Interviewer: The target is methylmalonyl-CoA epimerase from Bacteroidota, with this sequence: MRKIEHIGIAVQDIDAAEATYTKLFGKGPYKREVVEDQGVVTSFFKCGPNKIELIAPLGVDSVLHEYFKKHRSGLHHMALAVYDIQAEIDRLVKEGFLPVSQTITQGADNRRIFFFHPKSTEGVLLELCQRID

The starting design is an 88-residue minibinder: MSVEVRLEGDDRIVISVRDERGNVVFQVAILIDREAKKIEAYFLDLSGEGVTWYEEEYDADDEELTLAEVLEAARRYVERFIRRYRRR

Predicted starting complex, target first:
């Protein structure tokens, strides 16, 4: 593992959570995004070289309403930057981690990404990522 | 924009939506658990800077019928995503 690339935190109220994390970091978020197909708003903070993403319900049909029936506010997903994504996939599969898809996915910014099922990580979606320079 | 369907073994179907640069922007992973008689569908939105996801779980006492229902649901979610993505 090279580093934590980002952490996603599920929160109930995006405005209250932004206020809390603004106090924590001493500066506000640099961006919001709306994910309409899931009814979610995401707020992005920089923490050194890393990102913190706050993820909150937007509207009555948000997928996060069902999420919060099973979980409290807290860690939702985590991305780990790796040096060799295929080697890490092979190692983690051998350790019993369950892939969501068995194929490495091409993502933005020349990234190779791979997801492990939340069952393997105590309810946290795990992303592995490797940037190909 | 393209839609790709991949069979992974006999227990996974993965639907990927790619932008014109070949980047995956939306993905549906359908996992068949024959011991539990369940089918899970994971919906990942990768179109923004962050990652959002949710899961739907189906009782699959009749695997063939349930899989057909899950695939139709996946088709509708993919179509909805593509319409919204194109409006940007």
């Amino acid at each position: 593992m090279r580093k934590i690339e980002h952490i996603g935190i599920a929160v109930q109220d995006i405005d209250a959570a932004e206020a809390t994390y603004t106090k924590l970091f001493g500066k506000g978020p640099y961006k919001r995004e709306v994910v309409e197909d899931q009814g979610v708003v995401t707020s992005f903070f920089k923490c050194g070289p890393n990102k913190i993403e706050l993820i909150a319900p937007l509207g009555v049909d948000s997928v996060l309403h069902e999420y919060f029936k099973k979980h409290r506010s807290g860690l939702h997903h985590m991305a780990l930057a790796v040096y060799d994504i295929q080697a890490e996939i092979d190692r983690l599969v051998k350790e019993g981690f369950l892939p969501v898809s068995q194929t490495i996915t091409q993502g933005a910014d020349n990234r190779r990404i791979f997801f492990f099922h939340p069952k393997s990580t105590e309810g946290v979606l795990l992303e592995l990522c490797q940037r190909i320079d | 924009m393209s839609v790709e369907v991949r069979l992974e073994g006999d227990d996974r179907i993965v639907i990927s939506v790619r932008d014109e640069r070949g980047n995956v922007v939306f993905q549906v992973a359908i996992l068949i658990d024959r011991e539990a008689k369940k089918i899970e569908a994971y919906f990942l939105d990768l179109s923004g800077e962050g990652v959002t996801w949710y899961e739907e779980e189906y009782d699959a006492d009749d695997e063939e019928l349930t899989l057909a229902e899950v695939l139709e649901a996946a088709r509708r979610y993919v179509e909805r995503f593509i319409r919204r993505y194109r409006r940007r």

How does it sit?

Designer: Everything I say about structures and binding is predicted, with nothing measured. The binder lays its strands against the target. Its Tyr42, Leu44, Leu46, Val51 and Trp53 cover a largely nonpolar patch that includes target Val100, Phe115, Pro118 and Leu125. To one side, binder Glu8 and Arg12 hydrogen-bond to the target stretch from Pro99 to Thr103.

Interviewer: The first candidate has Arg12Leu and Gly50Lys. The strand arginine bonds to the backbone of target Pro99, and the loop glycine grazes target Glu33, Phe44 and Glu53. What happens to the strength of the complex?

Designer: It is predicted to weaken greatly, and no reliable pose emerges. Leucine cannot make that side-chain bond, and lysine may crowd the loop. Either could be responsible.

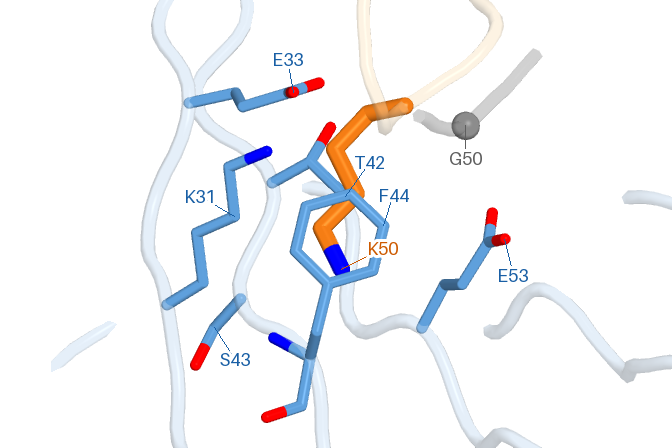
Gly50Lys, overlaid on the earlier pose near target Glu33, Phe44 and Glu53, with the old residue gray, the new one orange and the target blue. Here and below, any dashes link polar atoms that lie close in one sampled model; a bond that most other predictions lack is treated as absent in the text.

Interviewer: Take Leu44Ile with Glu49Gln. Leu44 rests on target Phe115, while Glu49 forms salt bridges with target Lys31 and Lys51. If I'm ordering one, does it bind better or worse than the baseline?

Designer: Worse, by prediction, and its placement is uncertain. Glutamine gives up the charge pairing and isoleucine branches closer to the backbone, but their effects can't be separated.

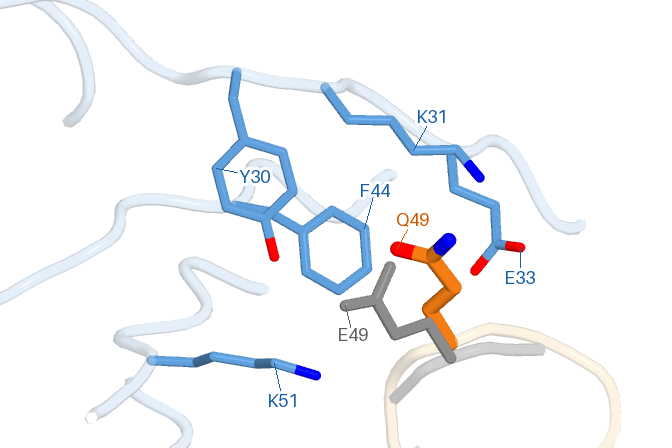
Glu49Gln beside target Tyr30, Lys31 and Lys51.

Interviewer: Do Arg21Glu and Leu31Asp disrupt association? Arg21 has no lasting target contact, and Leu31 brushes target Pro99, Val100 and His117.

Designer: Yes, severely in the model, which finds no dependable pose. I suspect the cost of burying aspartate's charge beside nonpolar residues, though it isn't tested alone.

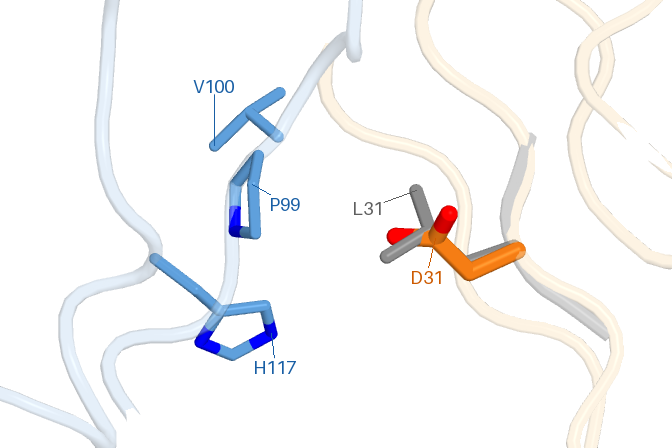
Leu31Asp, overlaid on the earlier pose near target Pro99, Val100 and His117.

Interviewer: Estimate the effect of Glu8Tyr with Arg12Asp. Glu8 hydrogen-bonds to target Ser101, Gln102 and Thr103, and Arg12 to the target's Pro99 backbone.

Designer: They likely impair binding badly, leaving no trustworthy pose. Aspartate cannot donate a hydrogen bond as arginine does, and bulky tyrosine may not suit that polar edge.

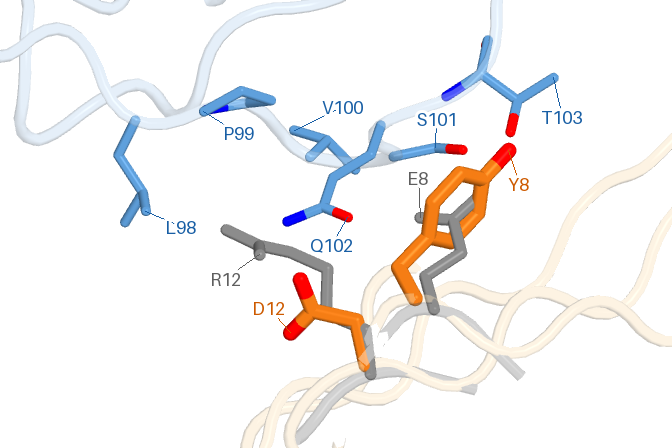
Arg12Asp and Glu8Tyr, overlaid on the earlier pose along target Pro99 to Thr103.

Interviewer: What does Glu49Lys do to the complex's strength? That glutamate pairs with the two target lysines and hydrogen-bonds to target Tyr30.

Designer: The prediction is a steep weakening, with no settled pose. Reversing the charge probably turns attraction to target Lys31 and Lys51 into repulsion.

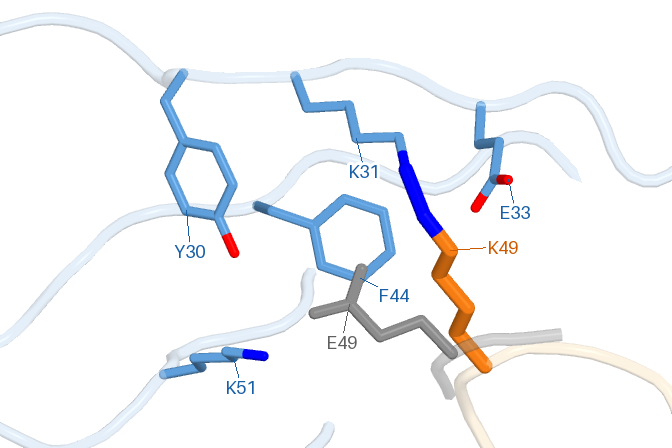
Glu49Lys beside target Tyr30, Lys31 and Lys51.

Interviewer: Consider Tyr42Phe with Trp53Tyr. Tyr42 lies on target Val100 and Pro118 and bonds to His117. Trp53 bonds to target His76 and lies on Pro118 and Leu125. Better or worse?

Designer: Better; predicted binding improves, and this becomes the baseline. Both hydrogen bonds go, but binder Phe42 and Leu44 now reach target Leu125, and binder Tyr53 adds target Tyr67. Snug ring packing seems to matter more here than those bonds.

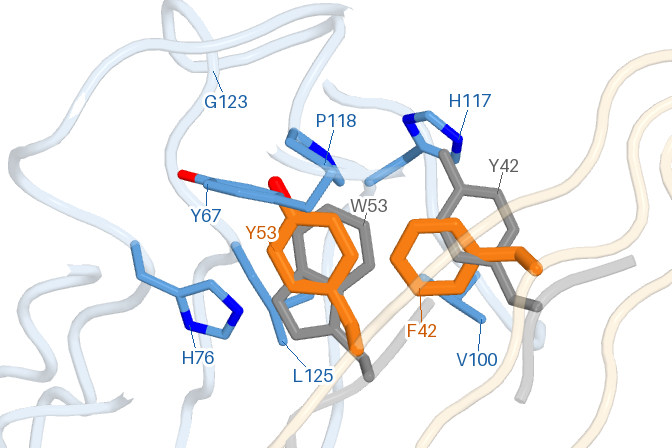
Trp53Tyr and Tyr42Phe among target Tyr67, His76, His117, Pro118 and Leu125.

Interviewer: Do Gly50Leu and Tyr53Arg disrupt association? Gly50 makes a backbone bond to target Glu33, and Tyr53 nestles among target Tyr67, His76, Pro118 and Leu125.

Designer: Yes, heavily, according to the prediction, and no convincing pose remains. Arginine brings charge into a site that suits a ring, and the loop may again resent losing its flexible glycine.

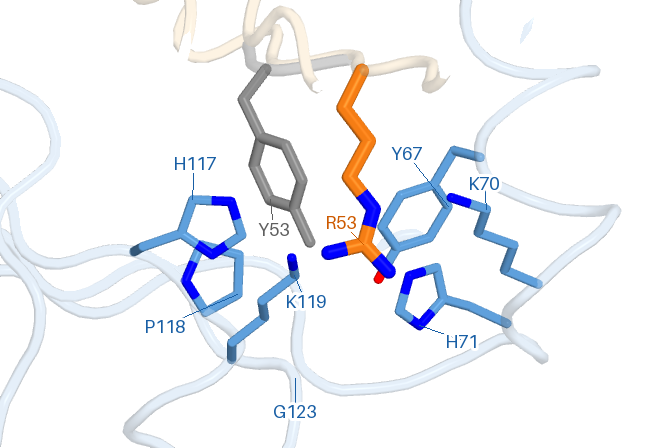
Tyr53Arg, overlaid on the earlier pose near target Tyr67, His71 and Pro118.

Interviewer: What's your estimate for Arg12Ile with Glu57Phe? Arg12 still bonds to the target's Pro99 backbone, and Glu57 only skims target Lys70.

Designer: They likely impair binding. Phe57 does lean on target Lys70, but Ile12 holds no stable contact, and binder Glu8 and Val14 let go of target Ser101. That edge appears to loosen without the arginine.

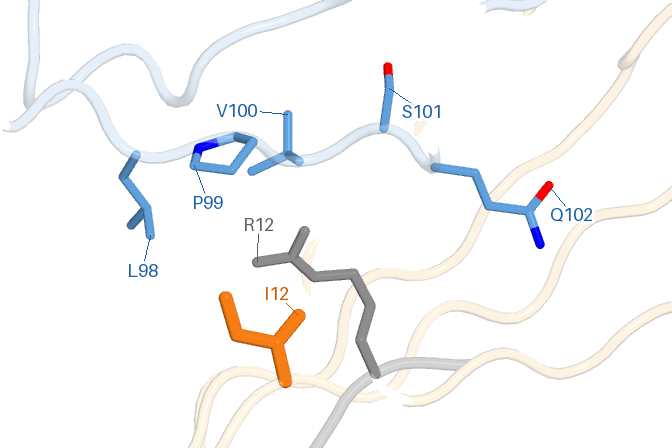
Arg12Ile beside target Pro99, Ser101 and Gln102.

Interviewer: Tyr85Arg changes a helix residue that keeps no regular contact with the target. What does it do to the complex?

Designer: It strengthens it in the model, so the edit is kept. Arg85 only just reaches target Asp37, though opposite charges can attract at a distance. Elsewhere, binder Leu44 gains target Val100, while binder Glu49 loses its links to target Tyr30 and Lys51. The contacts explain the gain only partly.

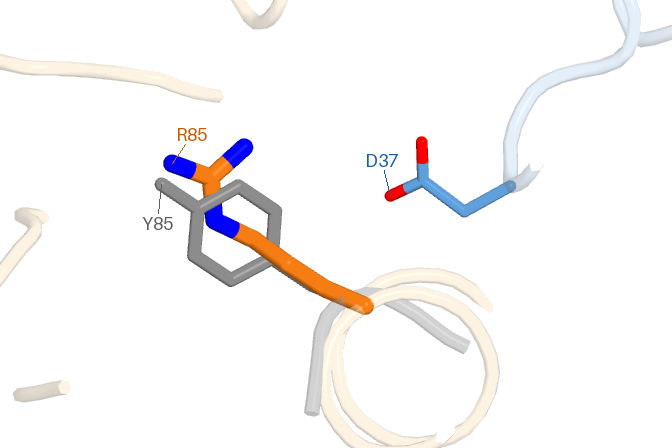
Tyr85Arg near target Asp37, with the old binder overlaid on the new pose.

Interviewer: Would Glu57Leu be a better or worse one to order? The glutamate sits just within reach of target Lys70.

Designer: Worse; computed binding drops. Leucine hardly meets that lysine either, and binder Leu44 slips off target Val100. Both nonpolar replacements tried here appear in losing candidates, so the acid may supply a loose but useful attraction.

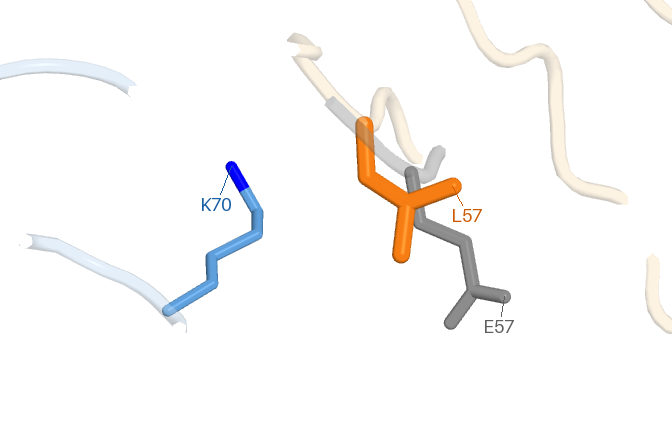
Glu57Leu beside target Lys70.

Interviewer: Do Glu40Gly and Tyr53Val disrupt association? Glu40 hydrogen-bonds to target His117, and Tyr53 touches target Tyr67, His71, His76, Pro118 and Leu125.

Designer: Yes, the predicted disruption is large, and the pose moves. Gly40 loses the histidine, and Val53 keeps only target His76 and Leu125. Shrinking both side chains probably leaves this region underfilled.

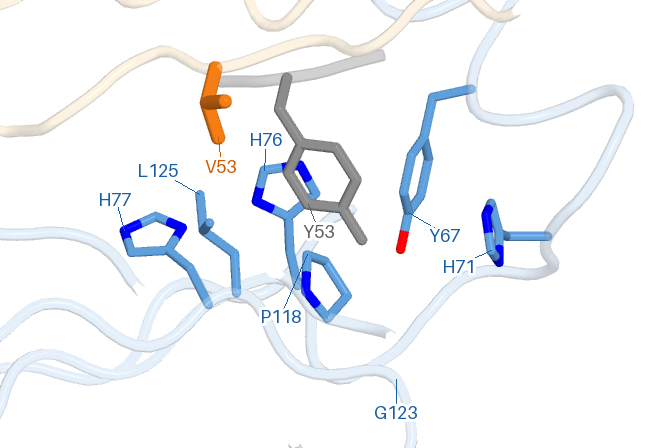
Tyr53Val among target Tyr67, His71, His76, Pro118 and Leu125.

Interviewer: Estimate Val5Leu with Leu31Phe. Val5 makes no sustained target contact, and Leu31 lightly touches target Val100 and His117.

Designer: They likely improve binding, and both join the baseline. Phe31 settles against target Leu98, Val100 and His117, while Leu5 stays off the interface. Nearby, binder Arg18 gains a bond to target Thr103 as binder Glu8 loses bonds. The ring filling spare room is the plausible cause, although the pair isn't separated.

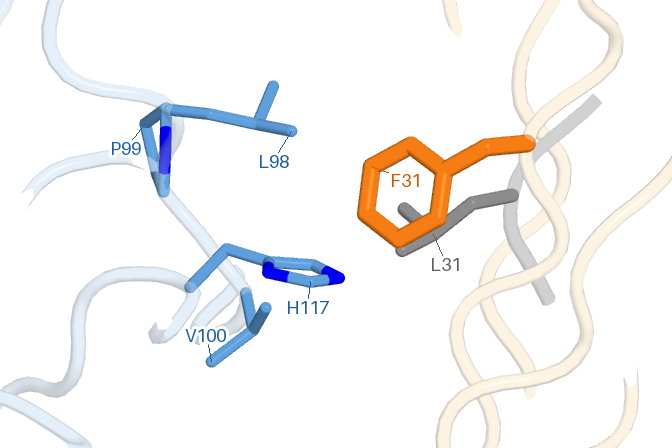
Leu31Phe against target Leu98, Val100 and His117.

Interviewer: What do Val24Thr and Arg84Pro do to the complex's strength? Val24 rests on target Thr105 with a backbone bond, and Arg84 grazes target Asp37, Asp61 and Val63.

Designer: They are expected to weaken it. Thr24 retains valine's contacts, but Pro84 disengages, and binder Arg88 loses a salt bridge to target Asp37. Proline may distort the helix, and it removes a positive charge near target acids.

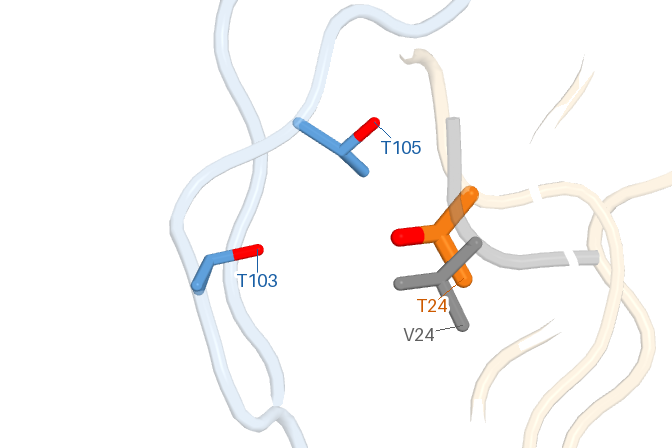
Val24Thr beside target Thr103 and Thr105.

Interviewer: Now Gln27Ile with Phe42Ile. Gln27 bonds to the target backbone at Val100 and Gln102, and Phe42 covers target Val100, His117, Pro118 and Leu125. Better or worse?

Designer: Worse, as modelled. Ile27 cannot make those bonds, and Ile42 holds only target His117 and Pro118. Being nonpolar is apparently not enough where a bond donor or a broad ring fits.

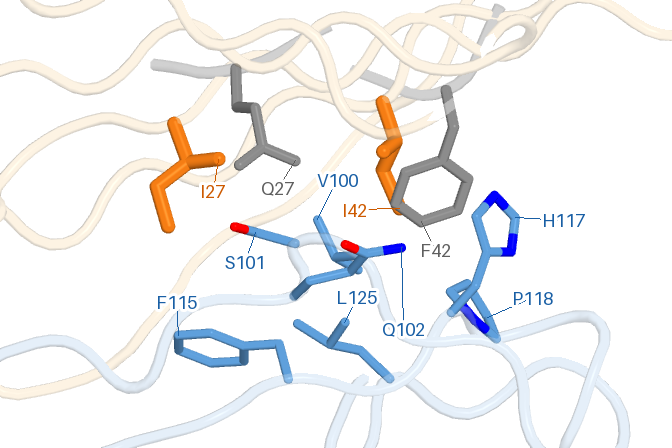
Phe42Ile and Gln27Ile near target Val100, Gln102, His117 and Pro118.

Interviewer: Do Leu46Phe and Tyr54Leu disrupt association? Leu46 lies against target Phe115, and Tyr54 against target Glu66.

Designer: Yes, strongly, in the prediction. Leu54 keeps its contact, and Phe46 even adds target Thr105 and Ile113. But binder Arg18 and Val24 lose their bonds to target Thr103 and Thr105, so the larger ring may push that edge away.

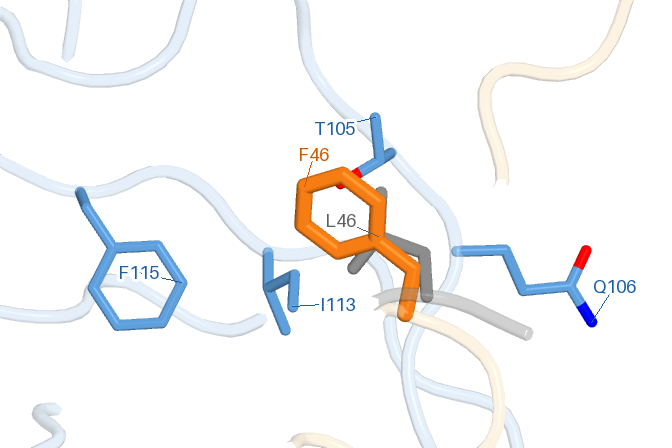
Leu46Phe near target Thr105, Ile113 and Phe115, with the old binder overlaid on the new pose.

Interviewer: What's your estimate for Arg6Asn with Glu49Gly? Arg6 leans on target Gln102, and Glu49 now rests on target Ala108.

Designer: They likely improve binding, and they carry forward. Asn6 keeps the same contact and Gly49 scarcely meets the alanine, so contacts don't explain it. Glu49 has already left its lysine partners in this baseline, which may make its charge dispensable, and glycine could relax the loop.

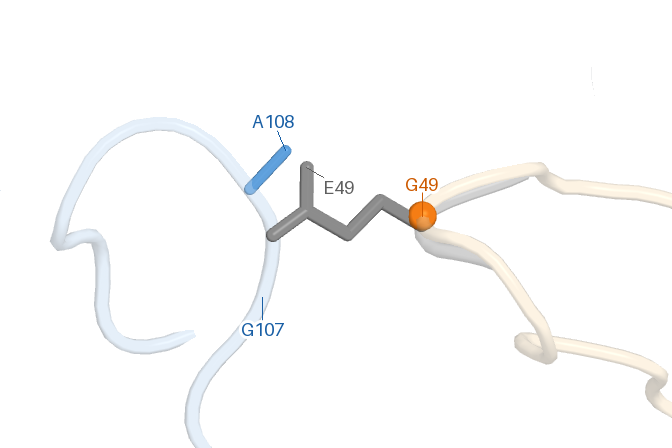
Glu49Gly beside target Gly107 and Ala108.

Interviewer: What do Asn6Asp and Leu46Phe do to the complex? Asn6 touches target Gln102, and Leu46 touches target Phe115.

Designer: They weaken it sharply in the model. Asp6 gains a hydrogen bond to target Gln102 and Phe46 adds target Ile113, while binder Glu55 loses its packing against target His71. Leu46Phe now features in two large losses with different partners, which suggests crowding without proving it.

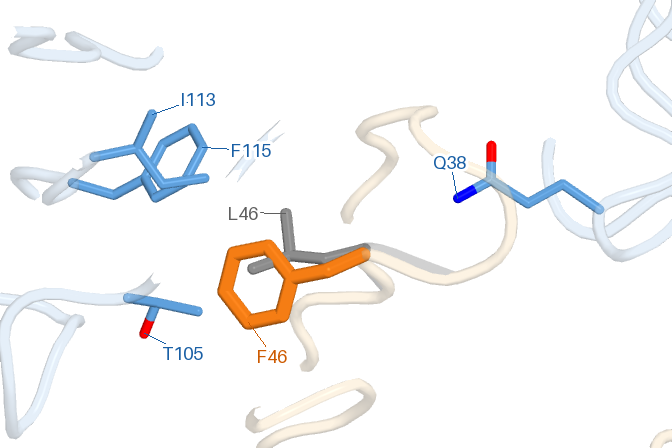
Leu46Phe among target Gln38, Thr105, Ile113 and Phe115.

Interviewer: Glu55Asp shortens a side chain that hydrogen-bonds to target His71. Does it bind better or worse?

Designer: Neither; predicted binding is about the same, and the baseline stays. Asp55 trades the histidine for a backbone bond to target Lys70, and binder Arg80 gains a salt bridge with target Glu66. These may offset one another.

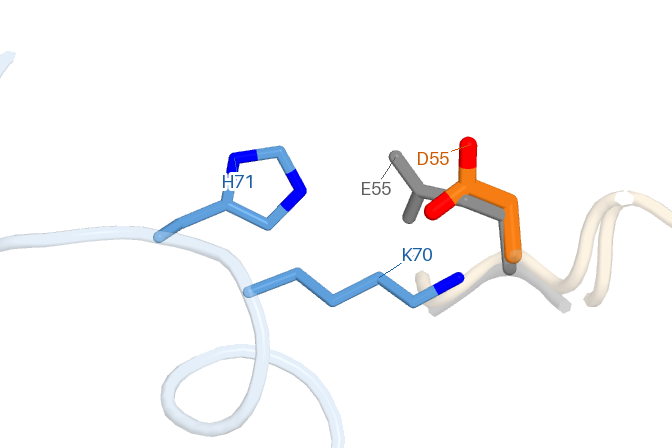
Glu55Asp beside target Lys70 and His71.

Interviewer: Which design comes out best overall?

Designer: The one carrying Val5Leu, Arg6Asn, Leu31Phe, Tyr42Phe, Glu49Gly, Trp53Tyr and Tyr85Arg. It has a confidently modelled interface and is predicted to bind far better than the start. Its sequence is: MSVELNLEGDDRIVISVRDERGNVVFQVAIFIDREAKKIEAFFLDLSGGGVTYYEEEYDADDEELTLAEVLEAARRYVERFIRRRRRR

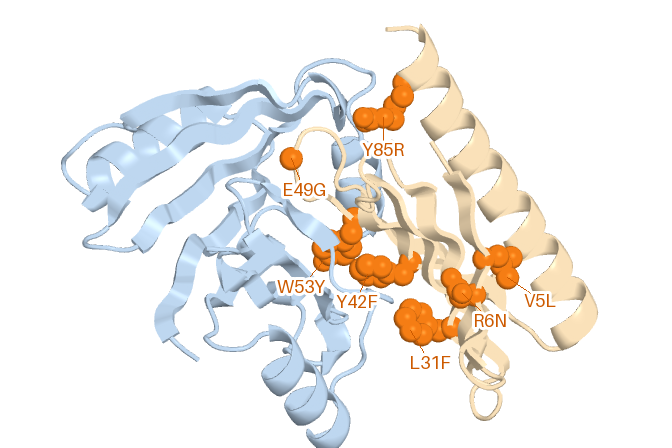
The final complex, with the target pale blue, the binder pale orange and the side chains that differ from the start as orange spheres.

Interviewer: So what does this target want from a binder?

Designer: The predictions favor aromatic rings at binder positions 31, 42 and 53, covering target Leu98, Val100, His117, Pro118, Leu125 and Tyr67. Beside target Phe115, they favor keeping leucine at binder positions 44 and 46.

Around that core, they favor polar partners: binder Arg12 and Gln27 for the target backbone at Pro99 and Val100, binder Glu40 for target His117, and binder Arg85 near target Asp37. An acid suits binder position 57 near target Lys70, and either acid serves at 55. The loop does well with glycine at 49 and 50.

They disfavor charged or smaller replacements in the core, phenylalanine at 46, proline in the helix at 84, and lysine at 49 when it faces the target's lysines. Most of these lessons come from paired edits, so they are firmer for regions than for single residues.